The site on this target, an outer membrane protein chaperone from Pseudomonadota, posed a problem of mixed chemistry. Its helices placed leucine and phenylalanine side chains among many charged and amide groups, so a binder had to cover nonpolar surface while accommodating polar neighbors.

Target sequence: MKVSTLSVLAVALIGMSQVAHAETKIGFVNSDRVMREAGPAVRAQQRLEKEFEKRDQELQRMAKDLQSMQEDLDRNGATMAESDRRNKERAFNDLNRDFQRKQREFREDLNQRRNEELASVLDKANRTVKQIAEAEKFDVILQEAVYASPRIDITDKVIKSLSEGK

Starting minibinder, 74 residues: MDPFDLFLEAHETYERAREVMGDDGMDEEEQDEELEEFEEELEEYIELYKAMGGEFKVAEYKVSQIQRFRRRRR

Here is the predicted structure of the unmutated complex.
Amino acid sequence: MKVSTLSVLAVALIGMSQVAHAETKIGFVNSDRVMREAGPAVRAQQRLEKEFEKRDQELQRMAKDLQSMQEDLDRNGATMAESDRRNKERAFNDLNRDFQRKQREFREDLNQRRNEELASVLDKANRTVKQIAEAEKFDVILQEAVYASPRIDITDKVIKSLSEGK
Amino acid sequence: MDPFDLFLEAHETYERAREVMGDDGMDEEEQDEELEEFEEELEEYIELYKAMGGEFKVAEYKVSQIQRFRRRRR
């Protein structure tokens, strides 16, 4: 009996020592750097620019045309035949309404597409962070810290994995 | 700044610049000062996009239009 009681106490002490050696593994990721530097983020921004470039150019052309029409009316309106002036004013008003509508549509579409691309890249980034965390046995990955040592910072690894992967 | 906003921000900045360039009633010195601010904003967006490994041709064109306008007035 006395040996059994002593053995129970010794096992409890050994168990407490093993718990004291368990350390939480913390990592840090700079999300802003990931979003600026990772291949998928760069490609998403390039896709948006290419997708909207022609519509942006059309808006610029329409704005230039409106300016030219306004300048013509300002310079020559008093000496035009009345019917000619009214026709040009109607043409200006029609183009201006179309321009304003297209400008609103452009902003709305661009914002929607930007949100879609952002969500897609964040999803990929979060999956990559999770994969690294699981493979390297991290318990938590922080996105914000006043200070994080280079030892716990996995930002470069995340960027590299995202850019190579796929 | 959110890198996904660069194209939208460049568009909005240039639209404001175009309104200023078309305002014949504005004081010329005030107009030039405002256009300088918009030009600097667009140049910042160009540098951010370059840091991402790209070339922001749309914004570069817009800067050149502002610069051309400012030169003609001087």
């Amino acid at each position: 009996m006395k040996v059994s009681t002593l053995s129970v106490l010794a096992v409890a002490l050994i168990g407490m020592s093993q718990v004291a050696h368990a350390e939480t593994k913390i990592g840090f990721v700079n999300s802003d750097r990931v979003m600026r530097e990772a291949g998928p983020a760069v490609r998403a921004q390039q896709r948006l620019e290419k997708e909207f470039e022609k519509r942006d150019q059309e808006l610029q052309r329409m704005a230039k045309d409106l300016q030219s029409m306004q300048e013509d009316l300002d310079r020559n309106g008093a000496t035009m035949a009345e019917s000619d002036r009214r026709n040009k004013e109607r043409a200006f008003n029609d183009l201006n309404r179309d321009f304003q509508r297209k400008q609103r549509e452009f902003r709305e579409d661009l914002n929607q597409r930007r949100n879609e691309e952002l969500a897609s890249v964040l999803d990929k980034a979060n999956r990559t962070v999770k994969q690294i965390a699981e493979a390297e046995k991290f318990d938590v990955i922080l996105q914000e810290a006043v200070y994080a040592s280079p030892r716990i910072d996995i930002t470069d690894k995340v960027i590299k994995s995202l850019s190579e992967g796929k | 700044m959110d890198p996904f906003d660069l194209f939208l921000e460049a568009h909005e900045t240039y639209e404001r610049a175009r309104e200023v360039m078309g305002d014949d009633g504005m004081d010329e010195e005030e107009q030039d000062e405002e256009l300088e601010e918009f030009e600097e904003e667009l140049e910042e967006y160009i540098e951010l996009y370059k840091a991402m490994g790209g070339e922001f041709k749309v914004a570069e064109y817009k800067v050149s239009q502002i610069q051309r306008f400012r030169r003609r007035r001087r």

All structures and binding effects were computed with a model, and none was measured. Each variant was built from and compared with the reference, the best design up to that point. Initially, binder Phe4, Phe7 and Leu8 covered a nonpolar stretch that included target Met35, Phe52, Phe106 and Leu110, with salt bridges alongside.

Methionine in place of binder Glu15 was predicted to be strongly advantageous, and this variant became the reference. In the first helix, the glutamate had hydrogen-bonded to target Gln103, whereas methionine lay against target Leu59 and Gln60. Binder Arg18 also traded target Ala63 for Lys64 and a hydrogen bond to Gln67. A flexible, uncharged chain probably suited the surface around Leu59 better than a carboxylate.

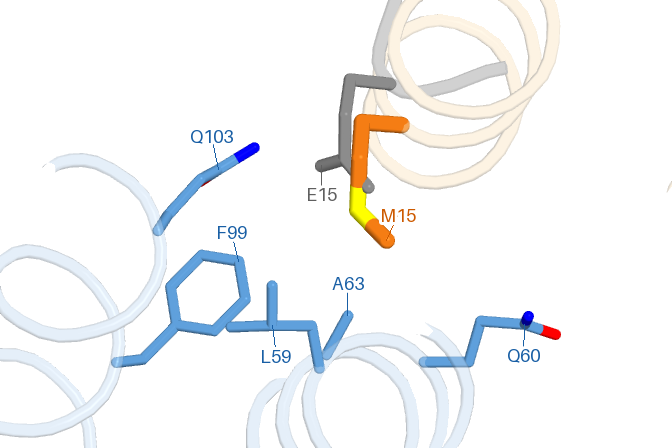
Binder Glu15 (old side chain, gray) and methionine (new, orange) with target Leu59, Gln60 and Gln103 (blue). Here and below, any dashes link polar atoms that lie close in one sampled model; only those that persist from model to model count as bonds in the text.

Leucine in place of binder Met15 had a large negative predicted effect, and methionine was retained. Leucine met target Phe99 and Gln103 instead of Leu59 and Gln60. Since both side chains are nonpolar, the difference likely lay in methionine's longer, unbranched shape.

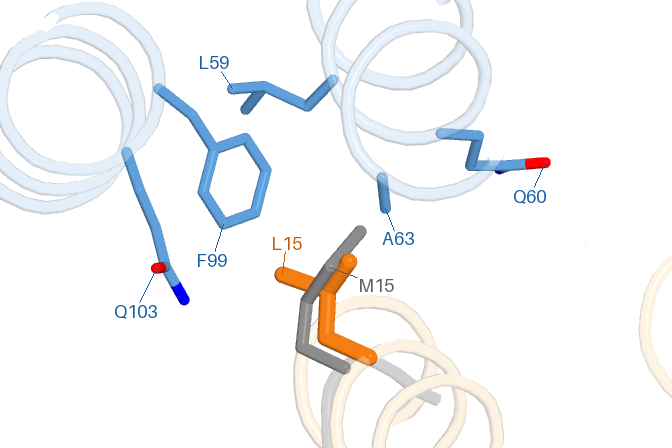
Leucine in place of Met15, with target Leu59, Gln60, Phe99 and Gln103.

With leucine in place of binder Gly54, the predicted effect was positive, and the mutation was carried forward. Glycine, in the loop after the second helix, had made no consistent contact. Leucine reached target Val42, Gln45 and Gln46, and this added coverage apparently outweighed the packing that binder Tyr49 and Phe56 lost against target Glu49.

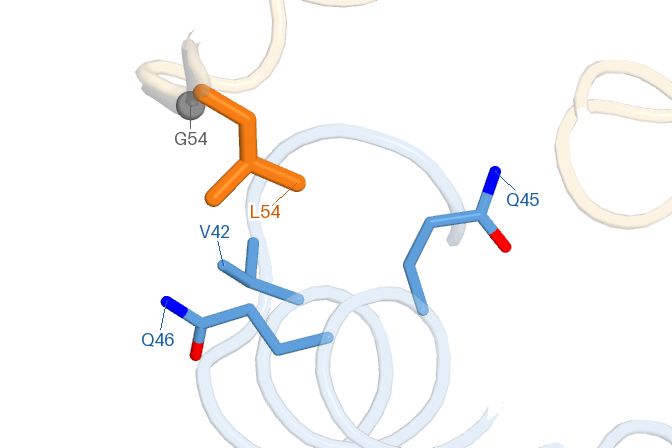
Leucine in place of Gly54, with target Val42, Gln45 and Gln46.

Phenylalanine in place of binder Leu8 was predicted to be severely damaging and was discarded. Leucine had rested on target Leu110, but the variant could not be placed reliably on the target. The rigid ring may have been too bulky for this spot.

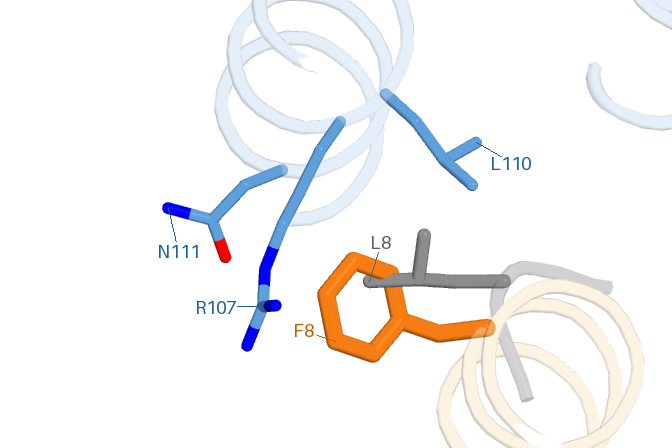
Phenylalanine in place of Leu8, with target Arg107, Leu110 and Asn111.

For asparagine in place of binder Val58, the predicted effect was negative, so valine stayed. This third-helix position exchanged packing against target Glu53 for a hydrogen bond to target Asp56, while binder Phe7 lost contact with Asp56 and Phe4 changed partners. The new bond may not have repaid the cost of removing water from the polar groups.

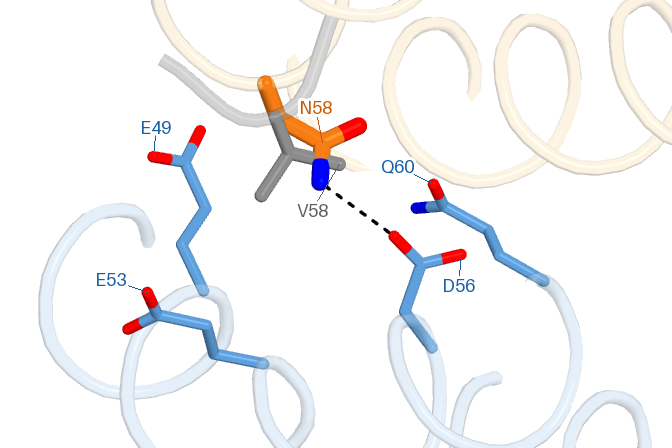
Asparagine in place of Val58, with target Glu53 and Asp56.

Tryptophan in place of binder Glu12 was predicted to be highly damaging and was not kept. Glutamate had formed a salt bridge with target Arg107, and the variant had no dependable bound arrangement. Both the lost charge and the added bulk could have contributed.

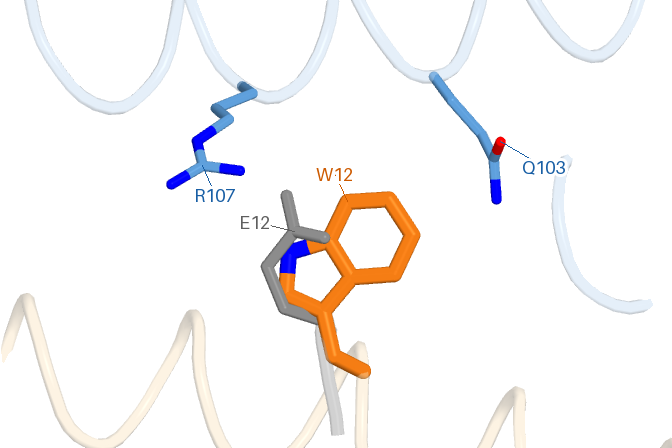
Tryptophan in place of Glu12, with target Gln103 and Arg107.

Valine in place of binder Asp5, together with alanine in place of Met52, had a strongly negative predicted effect, and neither was adopted. Asp5 had paired with target Arg114, and Met52, in the second helix, had lain against target Arg36 and Gln45. The model found no reliable placement for the variant, and the two mutations could not be assessed separately.

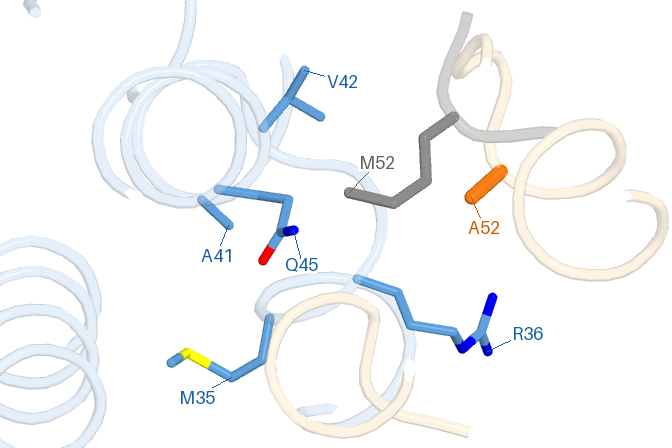
Alanine in place of Met52, with target Arg36, Val42 and Gln45.

Phenylalanine in place of binder Met52 was predicted to be very damaging, leaving the reference unchanged. The ring kept contact with target Arg36 but not Gln45, although binder Tyr49 regained its interactions with target Glu49. Methionine's flexibility plausibly let it fit this surface more closely.

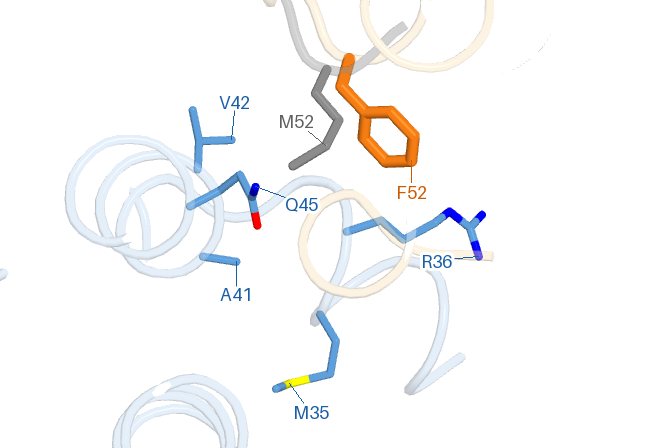
Phenylalanine in place of Met52, with target Arg36, Val42 and Gln45.

The predicted effect of aspartate in place of binder Glu12 was negative, and glutamate remained. The salt bridge to target Arg107 survived, so the contacts did not explain the decline. Considered alongside tryptophan, the result suggested that both charge and reach mattered here.

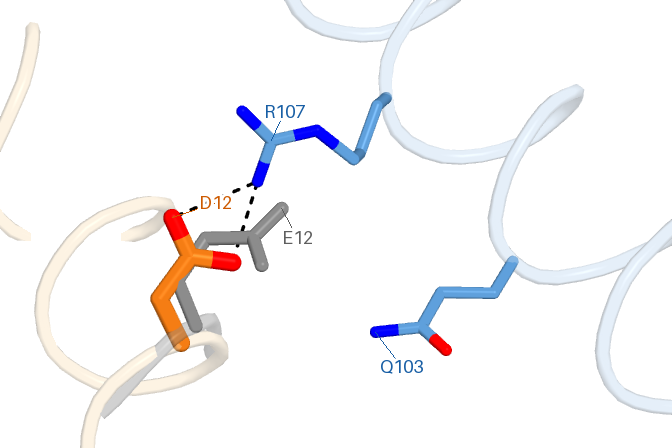
Aspartate in place of Glu12, with target Gln103 and Arg107.

Lysine in place of binder Arg18 was predicted to be severely damaging and was set aside. Arginine had lain along target Lys64 and hydrogen-bonded to Gln67, whereas the variant's position on the target was uncertain. Because the charge was conserved, arginine's broad, hydrogen-bonding guanidinium group probably made the difference.

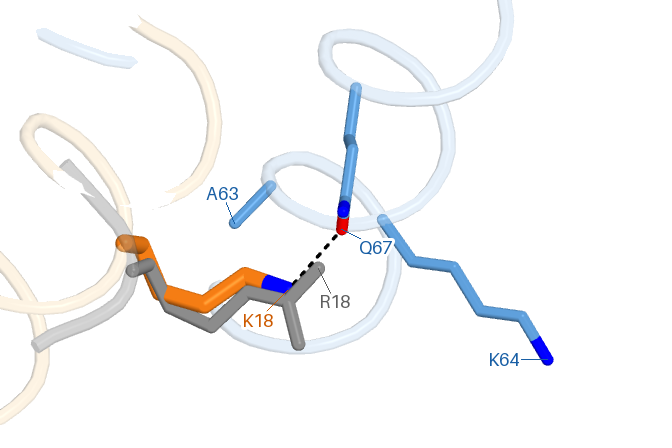
Lysine in place of Arg18, with target Ala63, Lys64 and Gln67.

Glutamate in place of binder Asp2, combined with proline in place of Asp5, was predicted to be advantageous, and the pair entered the reference. Both aspartates, in the N-terminal loop, had formed salt bridges with target Arg114. Glu2 instead paired with target Arg36 and made a backbone hydrogen bond to Asp32, despite their like charges. Pro5 nestled against target Leu48, Leu110 and Arg114, and binder Phe4 also reached Leu48. Better nonpolar coverage and the new charge pairing may both have helped, but neither mutation was tested alone.

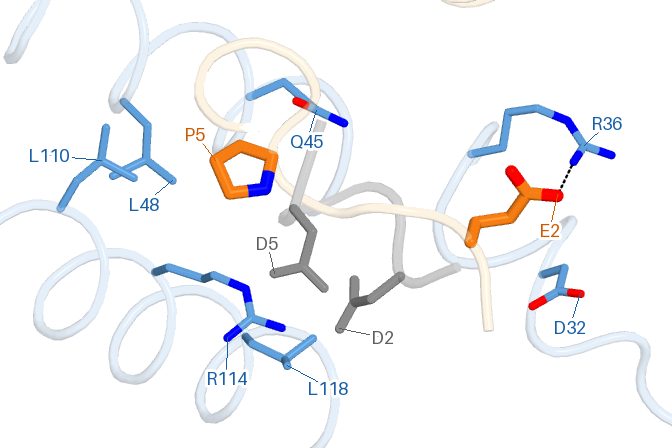
Glutamate in place of Asp2 and proline in place of Asp5, with target Asp32, Arg36, Leu48, Leu110 and Arg114.

Phenylalanine in place of binder Gln65, with glutamate in place of Arg68, had a large negative predicted effect, and both were dropped. In the third helix, Gln65 had only grazed target Lys64, while the ring lay against Lys64 and Gln67. Position 68 made no lasting contact in either form. The binder moved, and its Phe4, Pro5 and Phe7 lost contacts with target Leu48, Leu110 and Glu53, respectively. That loss possibly outweighed the peripheral gain, though the responsible mutation was unclear.

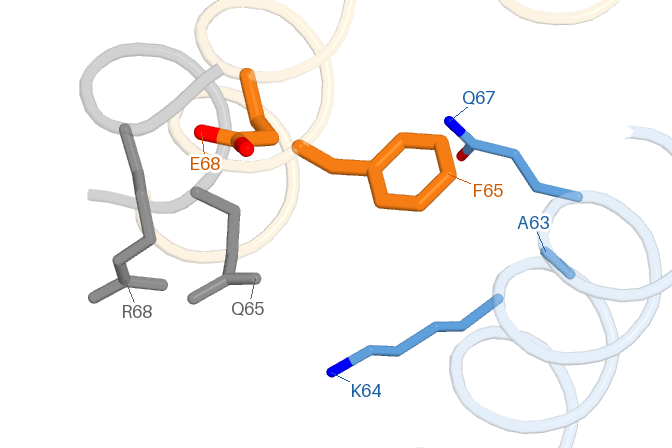
Phenylalanine in place of Gln65 and glutamate in place of Arg68, with target Lys64 and Gln67.

Asparagine in place of binder Phe69 was predicted to be strongly damaging, so phenylalanine was kept. The ring had made only marginal contact with target Gln67, yet the variant had no well-defined binding position. So slight a contact did not account for this, and the ring may have supported the binder's own fold.

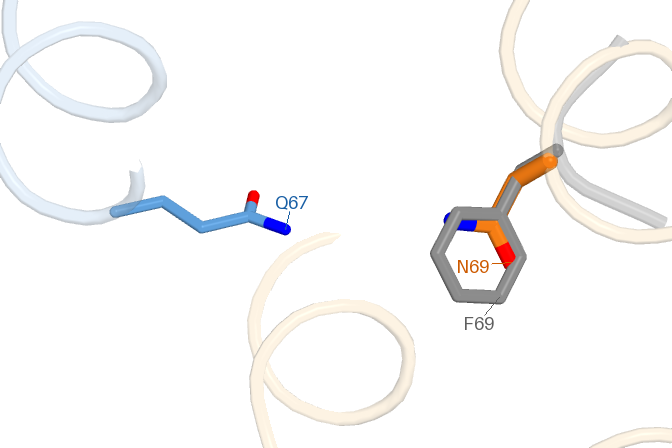
Asparagine in place of Phe69, with target Gln67 and the variant overlaid on the earlier design's position.

With leucine in place of binder Phe56, the predicted effect was strongly negative, and the reference stood. Both residues, in the loop before the third helix, merely brushed target Glu49, and binder Tyr61 gained contact with target Gln60. The interface offered no clear explanation.

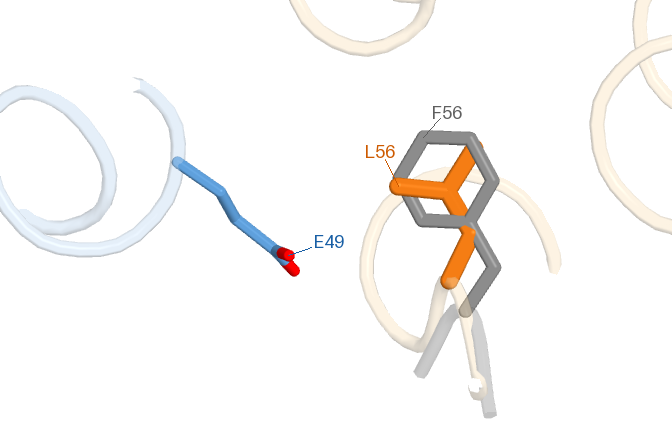
Leucine in place of Phe56, with target Glu49.

Glutamate in place of binder Leu48 was predicted to be highly damaging and was not retained. Neither side chain, in the second helix, did more than skim target Arg36. However, binder Glu2 lost its salt bridge to that arginine, and binder Phe7 and Met52 lost packing against target Glu53 and Gln45. The added charge may have unsettled neighboring interactions without supplying a strong one itself.

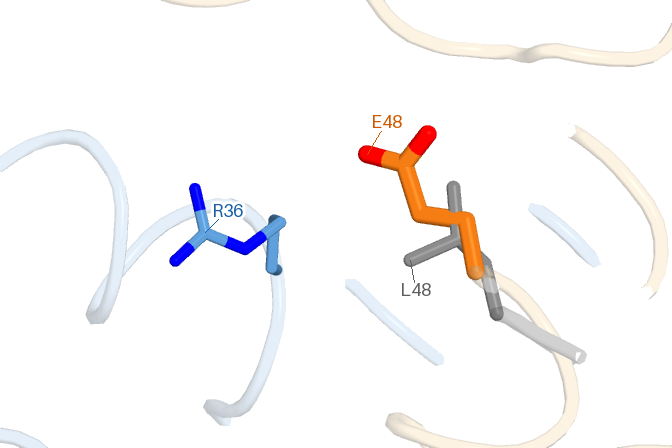
Glutamate in place of binder Leu48, with target Arg36.

Methionine in place of binder Phe7 had a negative predicted effect, and phenylalanine stayed. The ring had spanned target Glu49, Phe52, Glu53, Asp56, Phe106 and Leu110. Methionine retained only Phe106, and the binder sat differently, suggesting that the broad aromatic face helped set its orientation.

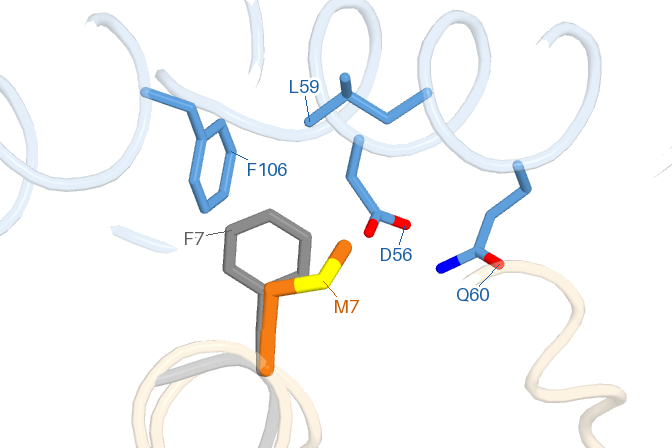
Methionine in place of Phe7, with target Asp56, Leu59, Gln60 and Phe106 and the old binder overlaid on the new position.

The best design overall carried Glu2, Pro5, Met15 and Leu54. Its interface was modelled with confidence, and it was predicted to bind much better than the starting design.

Final sequence: MEPFPLFLEAHETYMRAREVMGDDGMDEEEQDEELEEFEEELEEYIELYKAMGLEFKVAEYKVSQIQRFRRRRR

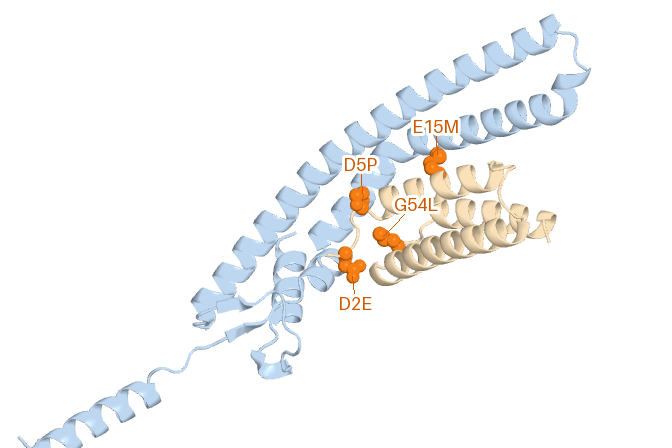
The final complex, with the target pale blue, the binder pale orange and side chains that differ from the start as orange spheres.

The predictions favored a nonpolar center, with binder Phe4, Pro5, Phe7 and Leu8 covering the target surface around Met35, Leu48, Phe52, Phe106 and Leu110. Position 7 preferred an aromatic ring to methionine, and position 8 preferred leucine to a ring. On the flanks, the predictions favored flexible methionines at 15, against target Leu59 and Gln60, and at 52, which joined Leu54 at target Val42.

The favored polar side chains were long: glutamate at 12 for target Arg107, arginine at 18 for target Gln67 and, alongside Pro5, glutamate at 2 for target Arg36. Binder His11 and Lys62 engaged target Asp56 but were never varied. The predictions argued against added bulk at 8, 12 or 52, shorter substitutes at 12, 15 or 18, and polar replacements for binder Leu48, Val58 or Phe69. They also favored keeping binder Phe56, which, like Leu48 and Phe69, mattered despite scarcely meeting the target.